# An antibody Fv against a C_GCAxxG_C_C family protein

The surface covered by this antibody combines a helical face, a short loop running out of it and a neighboring helical turn. It belongs to a C_GCAxxG_C_C family protein from Methanoregulaceae, possibly a single domain. All structures here are computed, and every stated effect on binding comes from calculation rather than experiment.

Target sequence: MAKADEAVTSFKRGFSCSQAVLSCYSEELGLDRDVANRVACGFGGGIARMGNICGAVAGAIMVIGMKRGTTRPDDTAARERTYALVQQFIRDYTTKNGSIACPDLLGHDMADPVQFKEALEKKVAARICPGLVEDAVTVLERILNE

Starting Fv: VH: QVQLVQSGAEVKKPGESVKVSCKASGYYSGLNLFHWVRQAPGQGLEWMGWIFQFQGEIQYNEKFKGRVTITADKSTSTAYMELSSLRSEDTAVYYCARITTGGGYWGQGTTVTVSS VL: DIQMTQSPSSLSASVGDRVTITCKASQNIGNSFAWYQQKPGKAPKLLISSALGQASGVPSRFSGSGSGTDFTLTISSLQPEDFATYFCQQWEGGRWTFGQGTKVEIK

Structure prediction before any mutation:
């Protein structure tokens, strides 16, 4: 099963976008799956439903960090390389989906109670977010395997 | 809520240039991907290019390459489209737009009239 | 560039009619596809995208179908406010192209 398919399946089972994206890399990263899910949990719903950065994007940034990040504050070169990968991810994701902001991507501000109710009634997240998760993993696979 | 507000109408003579602005508001306004589209009177929509505001990465429709310059100012969340060596057939309404999985966000349009 | 061919270029219809507009891409564009409505003097308004389905605030009488190269917009029961020009659009690979438009006129 391709990583994108695994992530979409995880999302449809009830995990957040951020959990779905990070956890499908758990085995490859040597990361305990429960640890991955705990780390990613708070980024769901545009950072705890506050209508901020898309959880799929946040999950992807965590994956990039796990593969390329530095643990040393003085390793400037590694930090800049990691930042360049994150910027490339955001550019490619935005080119496809138009934004990294949850309210832009859903057409609804989930932090607004009226819009949240409408989005629930219309199943907006169920219609859009699987594709966002899939796109995040697809872009990750492209940029990390180059 | 994303809003795109464009600069006002322009009247120009052939050979001059025009620069249209598009200011975005909303979430992550400094990371906008702006598209420019024009529509001549009675005609269809014609894509001119896009800019990713943060890094200034650009793609042009080859029809306009050499005459169009698209730029952005991240600090003001504003994109610009400049069309040089204007001809009468450049008379059109010029739109900026953002299309996302959640919707289409178009500016109000800027009418540019090129006449002697 | 990918060519988008709409059919028909215009049509006349009465209130209550079912209207069908088609759009054909010159190559496979997957689901990178949308339909717009435009009234005179106004910016285009997104009606339907393959990713979103109906855009927010769009009446249920508007539906879209198709994928790959052949796409259809259907208005199940035409209303007075639906007399407008309709455009299809593709964005495969980040480059936009539009169909030439279909003008829907009152009979």
């Amino acid at each position: 099963m391709a990583k994108a398919d695994e992530a979409v399946t995880s999302f449809k089972r009830g995990f957040s976008c951020s959990q779905a994206v990070l956890s499908c890399y758990s085995e490859e990263l040597g990361l305990d799956r429960d640890v991955a899910n705990r780390v990613a949990c708070g980024f769901g719903g545009g950072i705890a439903r506050m209508g901020n950065i898309c959880g799929a994007v946040a999950g992807a940034i965590m994956v990039i960090g796990m593969k390329r990040g530095t643990t040393r504050p003085d390793d400037t070169a590694a930090r800049e390389r990691t930042y360049a990968l994150v910027q490339q991810f955001i550019r490619d994701y935005t080119t496809k989906n138009g934004s990294i902001a949850c309210p832009d991507l859903l057409g609804h501000d989930m932090a607004d109670p009226v819009q949240f109710k409408e989005a629930l009634e219309k199943k907006v997240a169920a219609r859009i977010c699987p594709g966002l998760v899939e796109d995040a993993v697809t872009v990750l696979e492209r940029i990390l395997n180059e | 809520q994303v809003q795109l507000v464009q600069s006002g109408a322009e009247v120009k003579k052939p050979g001059e240039s025009v620069k249209v602005s598009c200011k975005a508001s909303g979430y992550y306004s400094g990371l906008n991907l702006f598209h420019w589209v024009r529509q001549a009177p009675g005609q269809g929509l014609e894509w001119m290019g896009w800019i990713f505001q943060f890094q200034g990465e650009i793609q042009y429709n080859e029809k306009f390459k050499g005459r169009v310059t698209i730029t952005a100012d991240k600090s003001t969340s504003t994109a610009y489209m400049e069309l040089s060596s204007l001809r009468s057939e450049d008379t059109a309404v010029y739109y900026c737009a953002r299309i996302t999985t959640g919707g289409g966000y178009w500016g109000q349009g800027t009418t540019v009239t090129v006449s002697s | 560039d990918i060519q988008m061919t709409q059919s028909p270029s215009s049509l006349s219809a009465s209130v209550g009619d079912r209207v069908t507009i088609t759009c054909k891409a010159s190559q496979n564009i997957g689901n990178s596809f949308a339909w717009y409505q435009q009234k005179p003097g106004k910016a285009p308004k997104l009606l339907i995208s393959s990713a979103l389905g109906q855009a927010s605030g769009v009446p249920s009488r508007f539906s879209g179908s198709g994928s790959g190269t052949d796409f259809t917009l259907t208005i199940s029961s035409l209303q007075p406010e639906d007399f407008a020009t309709y455009f299809c659009q593709q964005w495969e690979g980040g480059r936009w192209t539009f169909g030439q438009g279909t003008k829907v006129e009152i009979k």

H: and L: mark the binder's heavy and light chains, numbered sequentially, and unprefixed residues are the target's. Initially, CDR-H1 lies against Ile53, Ile100 and Ala101, CDR-H2 meets the helix bearing Gln87, Arg91 and Thr94, and CDR-H3 reaches Asn97, Asp104 and Leu105. Each mutant is built on and compared with the incumbent, the best design so far.

## The Thr94 face and adjoining loops

H:Phe52Leu + L:Gly94Ile is computed to be unfavorable. The leucine still meets Arg91 and Thr94, but H:Leu33 loses Thr94, and the CDR-L3 isoleucine finds no lasting partner. Thinner coverage of the helix may be the cost.

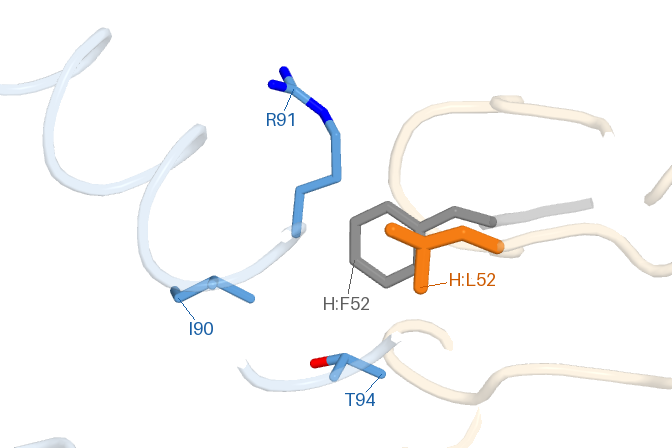
H:Phe52Leu beside Ile90, Arg91 and Thr94, with the old side chain gray, the new one orange and target residues blue. In every panel, a dashed line is a polar contact in that particular model; the text counts only contacts that most of the models share.

H:Tyr28Phe + H:Leu33Asp leaves predicted binding about unchanged. Phenylalanine keeps the tyrosine's contacts and adds Asn52, while aspartate gives up Thr94 and only grazes Gly98. The H:Glu57 salt bridge to Arg91 disappears, but H:Val2, H:Tyr27 and H:Phe54 gain contacts that may compensate. The starting design stays.

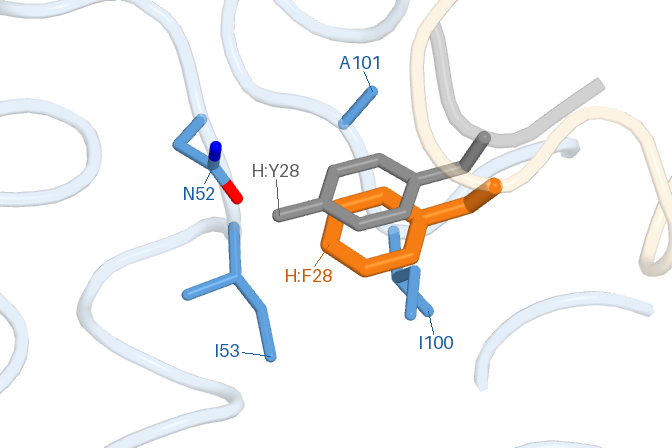
H:Tyr28Phe with Asn52, Ile53, Ile100 and Ala101.

## CDR-H3 and its surroundings

H:Leu33Gly + H:Gly102Lys is far less likely to bind, by the model. Previously H:Leu33 rested against Thr94, and H:Gly102 formed a main-chain hydrogen bond with Leu105. The mutant cannot be placed reliably, so no new contacts can be read.

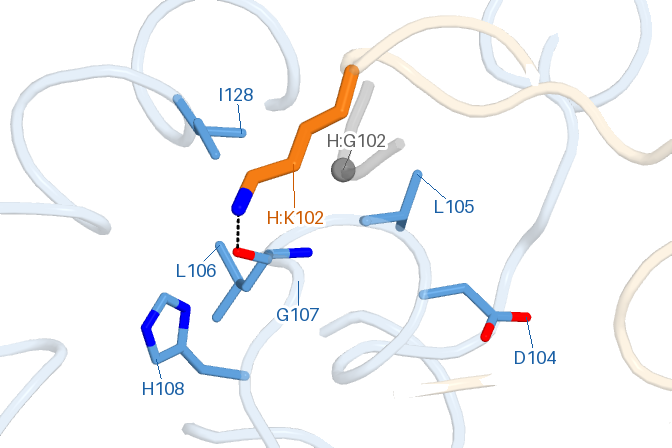
H:Gly102Lys with the Asp104–His108 stretch and Ile128.

H:Thr100Ser + L:Gln54Leu comes out ahead in the prediction and becomes the incumbent. Serine retains the Gly98 contact and the hydrogen bond to the Asp104 backbone, while L:54 has no stable contact in either form. H:Leu31 gains hydrogen bonds to Ser99 and Ile100, although some contacts with Gln87, Arg91 and Arg127 lapse. Shedding a methyl group may let the heavy chain settle against the loop, but neither mutation is tested alone.

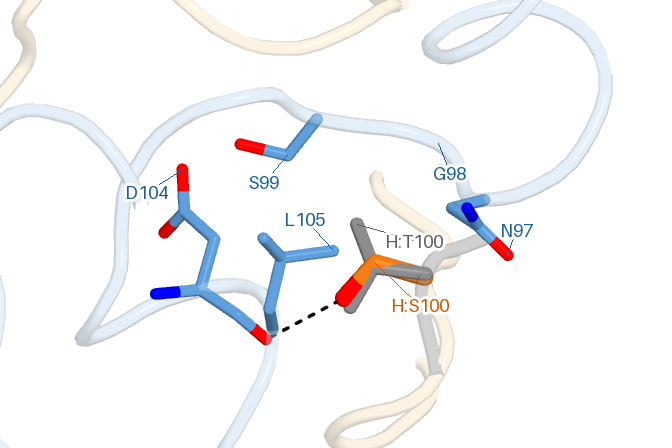
H:Thr100Ser among Asn97, Gly98, Ser99, Asp104 and Leu105.

The computed effect of H:Thr101Val + L:Ser32Arg is unfavorable. Valine has threonine's shape without its hydroxyl, and the hydrogen bond to the Leu105 backbone goes, as does the bond from H:Gly102 to Asp104. The CDR-L1 arginine gains a hydrogen bond to Asn97 and a salt bridge to Asp135, but brings positive charge near Lys96, which loses its bond to L:Asn31.

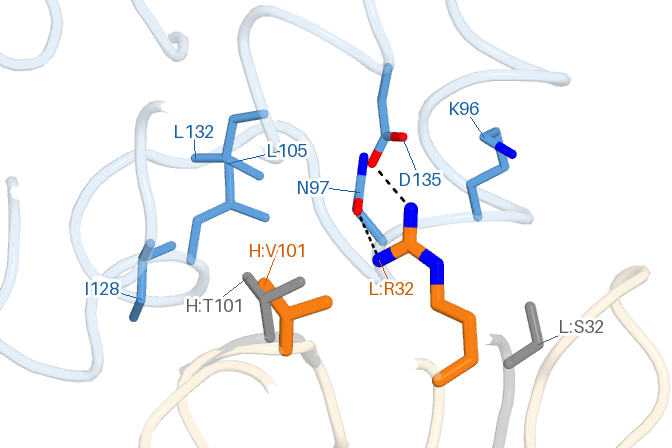
H:Thr101Val + L:Ser32Arg near Lys96, Asn97, Leu105 and Asp135.

H:Gln55Asp + H:Thr101His also falls behind in the prediction. Aspartate trades a hydrogen bond to the Gln87 backbone and contact with Ile90 for a salt bridge to Arg91. Histidine reaches Asn97 and Ile128 but keeps neither of threonine's bonds to the target backbone. The binder shifts and H:Leu31 loses its loop hydrogen bonds, perhaps because the ring is too bulky here.

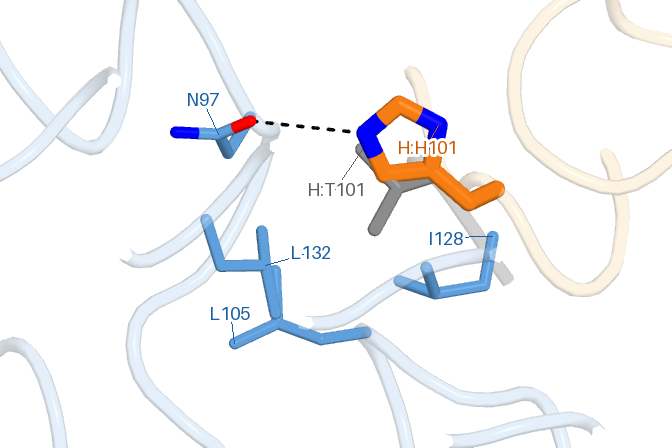
H:Thr101His with Asn97, Leu105, Ile128 and Leu132.

By the model, H:Asn32Ile + H:Gly102Phe makes binding much less likely. The CDR-H1 isoleucine gives up asparagine's contact with Ser99. Phenylalanine lies against Leu106 and Gly107, but glycine's main-chain bonds to Asp104 and Leu105 are gone, along with the H:Leu31 loop bonds. A large side chain probably keeps the backbones apart.

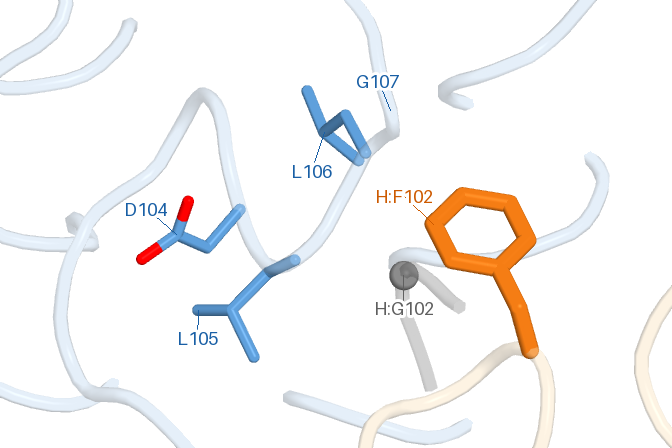
H:Gly102Phe near Asp104 through Gly107, with the old binder laid onto the new pose.

## The Arg91 helix and the Asn97 site

H:Gln55Leu + L:Leu52Glu is computed to be favorable, and both mutations are carried forward. The CDR-H2 leucine exchanges a hydrogen bond for nonpolar contact with Gln87 and still covers Ile90 and Arg91. In CDR-L2, glutamate abandons Ile128 without finding another partner. The likelier benefit is leucine's fit to Ile90 and the aliphatic stems beside it, though the pair is not separated.

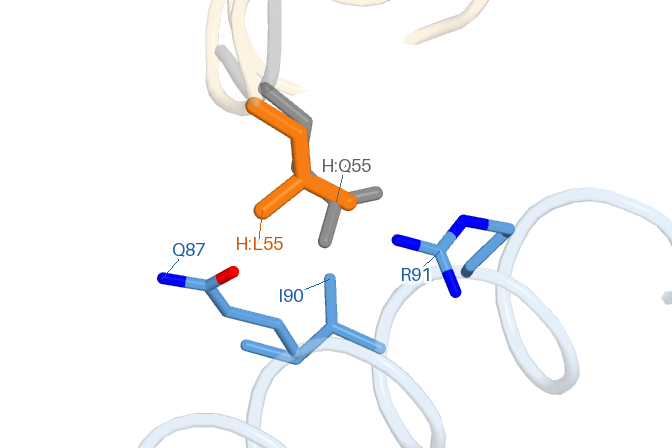
H:Gln55Leu against Gln87, Ile90 and Arg91.

With H:Glu57Thr + H:Thr101Pro, the design comes out behind in the prediction. The shorter, neutral residue at H:57 loses the Arg91 salt bridge. Proline, lacking both an amide hydrogen and a hydroxyl, still touches Asn97 but bonds to neither it nor Leu105. Either loss could matter.

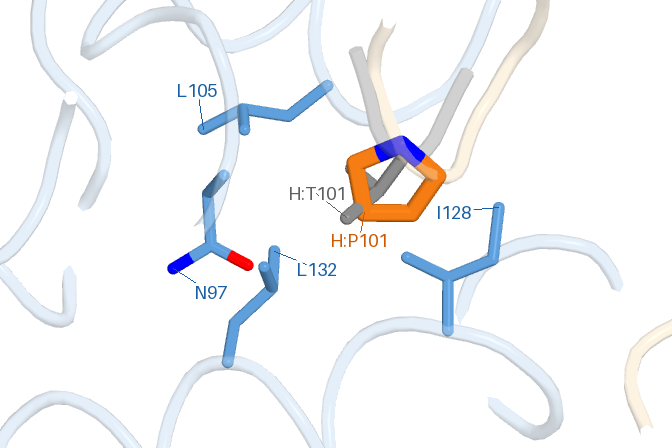
H:Thr101Pro beside Asn97, Leu105, Ile128 and Leu132.

H:Ile99Leu + H:Thr101Ile is less likely to bind, according to the model. H:99 only brushes the target before and after. Isoleucine preserves the Asn97 and Leu132 contacts but not the Leu105 hydrogen bond, and the H:Gly102 bond to Asp104 goes too. This suggests that nonpolar bulk cannot replace the hydroxyl.

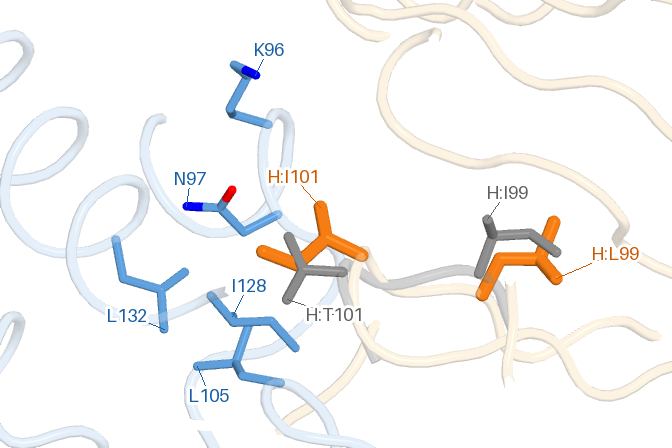
H:Ile99Leu + H:Thr101Ile with Lys96, Asn97, Leu105, Ile128 and Leu132.

## The Ile100 loop and the Asp104 turn

The prediction puts H:Leu31Tyr + H:Asn32Gly ahead, making it the incumbent. Tyrosine meets Ile53, Ile100 and Ala101 as leucine did and keeps both backbone hydrogen bonds, while glycine loosens the Ser99 contact. No new partner explains the gain. The ring may cover this nonpolar patch better, or glycine may relax CDR-H1.

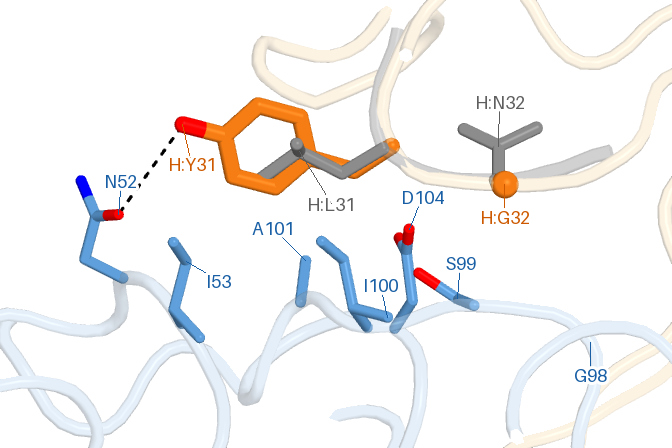
H:Leu31Tyr + H:Asn32Gly beside Ile53 and the Gly98–Ala101 loop.

H:Phe54Tyr + H:Gly102Tyr is computed to be strongly unfavorable. The ring at H:54 still meets Ile90 and Ile100. H:Tyr102 reaches Leu106, Gly107, His108 and Ile128, yet forfeits both of glycine's main-chain bonds. As with phenylalanine, added surface apparently cannot repay that loss.

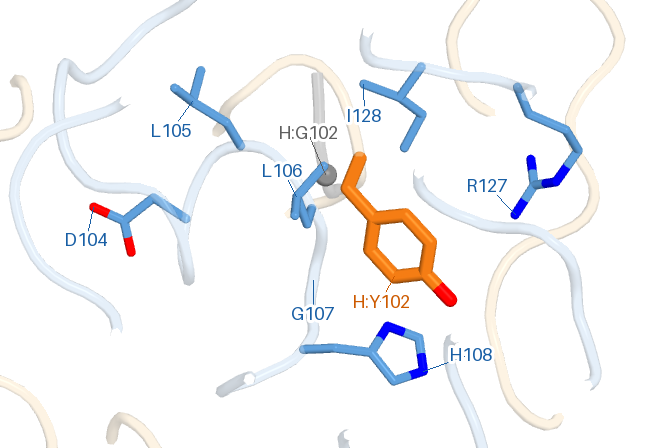
H:Gly102Tyr with Asp104 through His108, Arg127 and Ile128.

H:Tyr28Asn + L:Gly30Lys comes out about level in the prediction, and the incumbent stays. Asparagine surrenders the ring's contacts with Asn52, Ala101 and Pro103 and merely skims Gly51 and Asn52, while L:30 remains unengaged. The ring at H:28 therefore seems dispensable in this design.

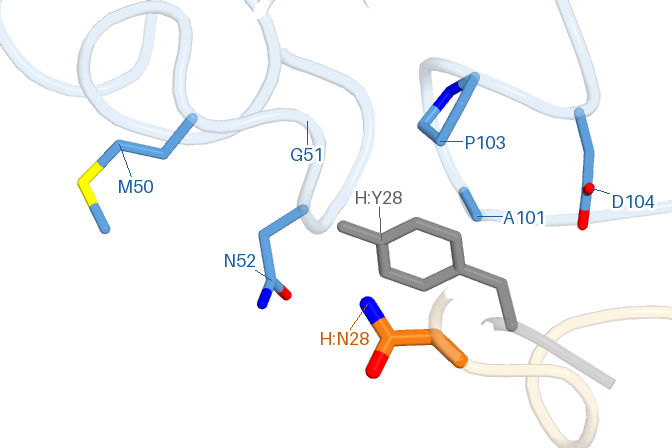
H:Tyr28Asn near Gly51, Asn52, Ala101 and Pro103.

For H:Thr101Val + L:Trp96Thr, the model makes binding less likely. Neither residue at L:96 holds a target contact, although an indirect effect is possible. Valine again keeps the Asn97 main-chain bond while the H:101–Leu105 and H:Gly102–Asp104 bonds are lost, which points to the missing hydroxyl.

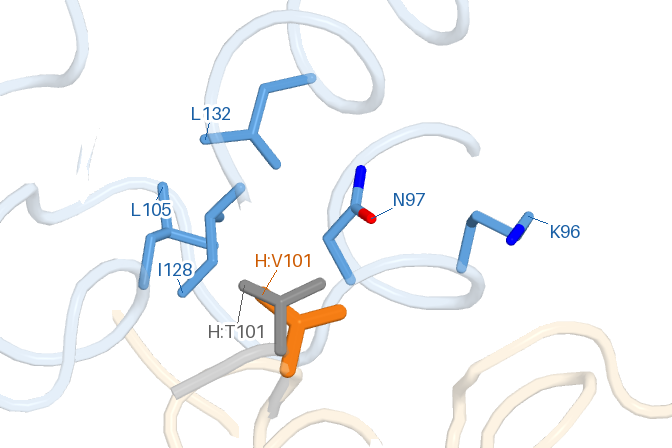
H:Thr101Val with Lys96, Asn97, Leu105, Ile128 and Leu132.

## What the surface asks of a binder

The best design carries H:Leu31Tyr + H:Asn32Gly + H:Gln55Leu + H:Thr100Ser + L:Leu52Glu + L:Gln54Leu. It comes out far ahead of the start in the prediction, with a confidently modelled interface.

Final Fv: VH: QVQLVQSGAEVKKPGESVKVSCKASGYYSGYGLFHWVRQAPGQGLEWMGWIFQFLGEIQYNEKFKGRVTITADKSTSTAYMELSSLRSEDTAVYYCARISTGGGYWGQGTTVTVSS VL: DIQMTQSPSSLSASVGDRVTITCKASQNIGNSFAWYQQKPGKAPKLLISSAEGLASGVPSRFSGSGSGTDFTLTISSLQPEDFATYFCQQWEGGRWTFGQGTKVEIK

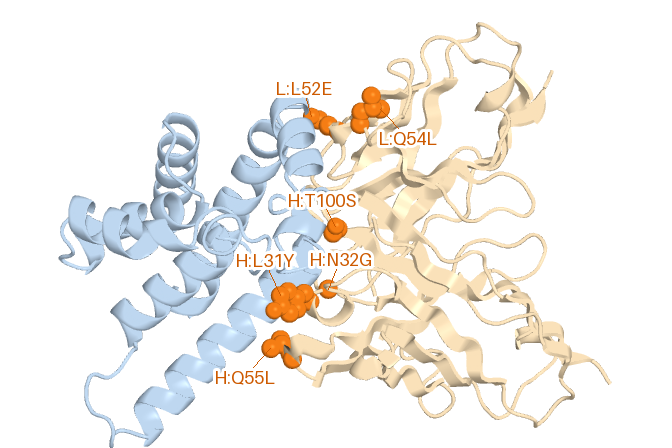
The whole final complex, with the target pale blue, the binder pale orange and side chains that differ from the start as orange spheres.

The predictions favor a CDR-H3 that hydrogen-bonds closely to the backbone of Asn97, Asp104 and Leu105: serine at H:100, threonine at H:101 and glycine at H:102, with H:Arg98 pairing with Asp104. The best design also places tyrosine at H:31, followed by glycine, over Ile53, Ile100 and Ala101. It covers the Ile90–Thr94 helix with nonpolar side chains at H:33, H:52, H:54 and H:55, while H:Glu57 meets Arg91 and L:Asn31 and L:Trp91 hold Lys96. H:28 appears tolerant.

Because mutations come in pairs, these individual preferences remain inferences. The predictions most consistently disfavor replacing H:Thr101, placing a large side chain at H:102, and trading bonds to the target backbone for extra nonpolar contact or salt bridges around CDR-H3.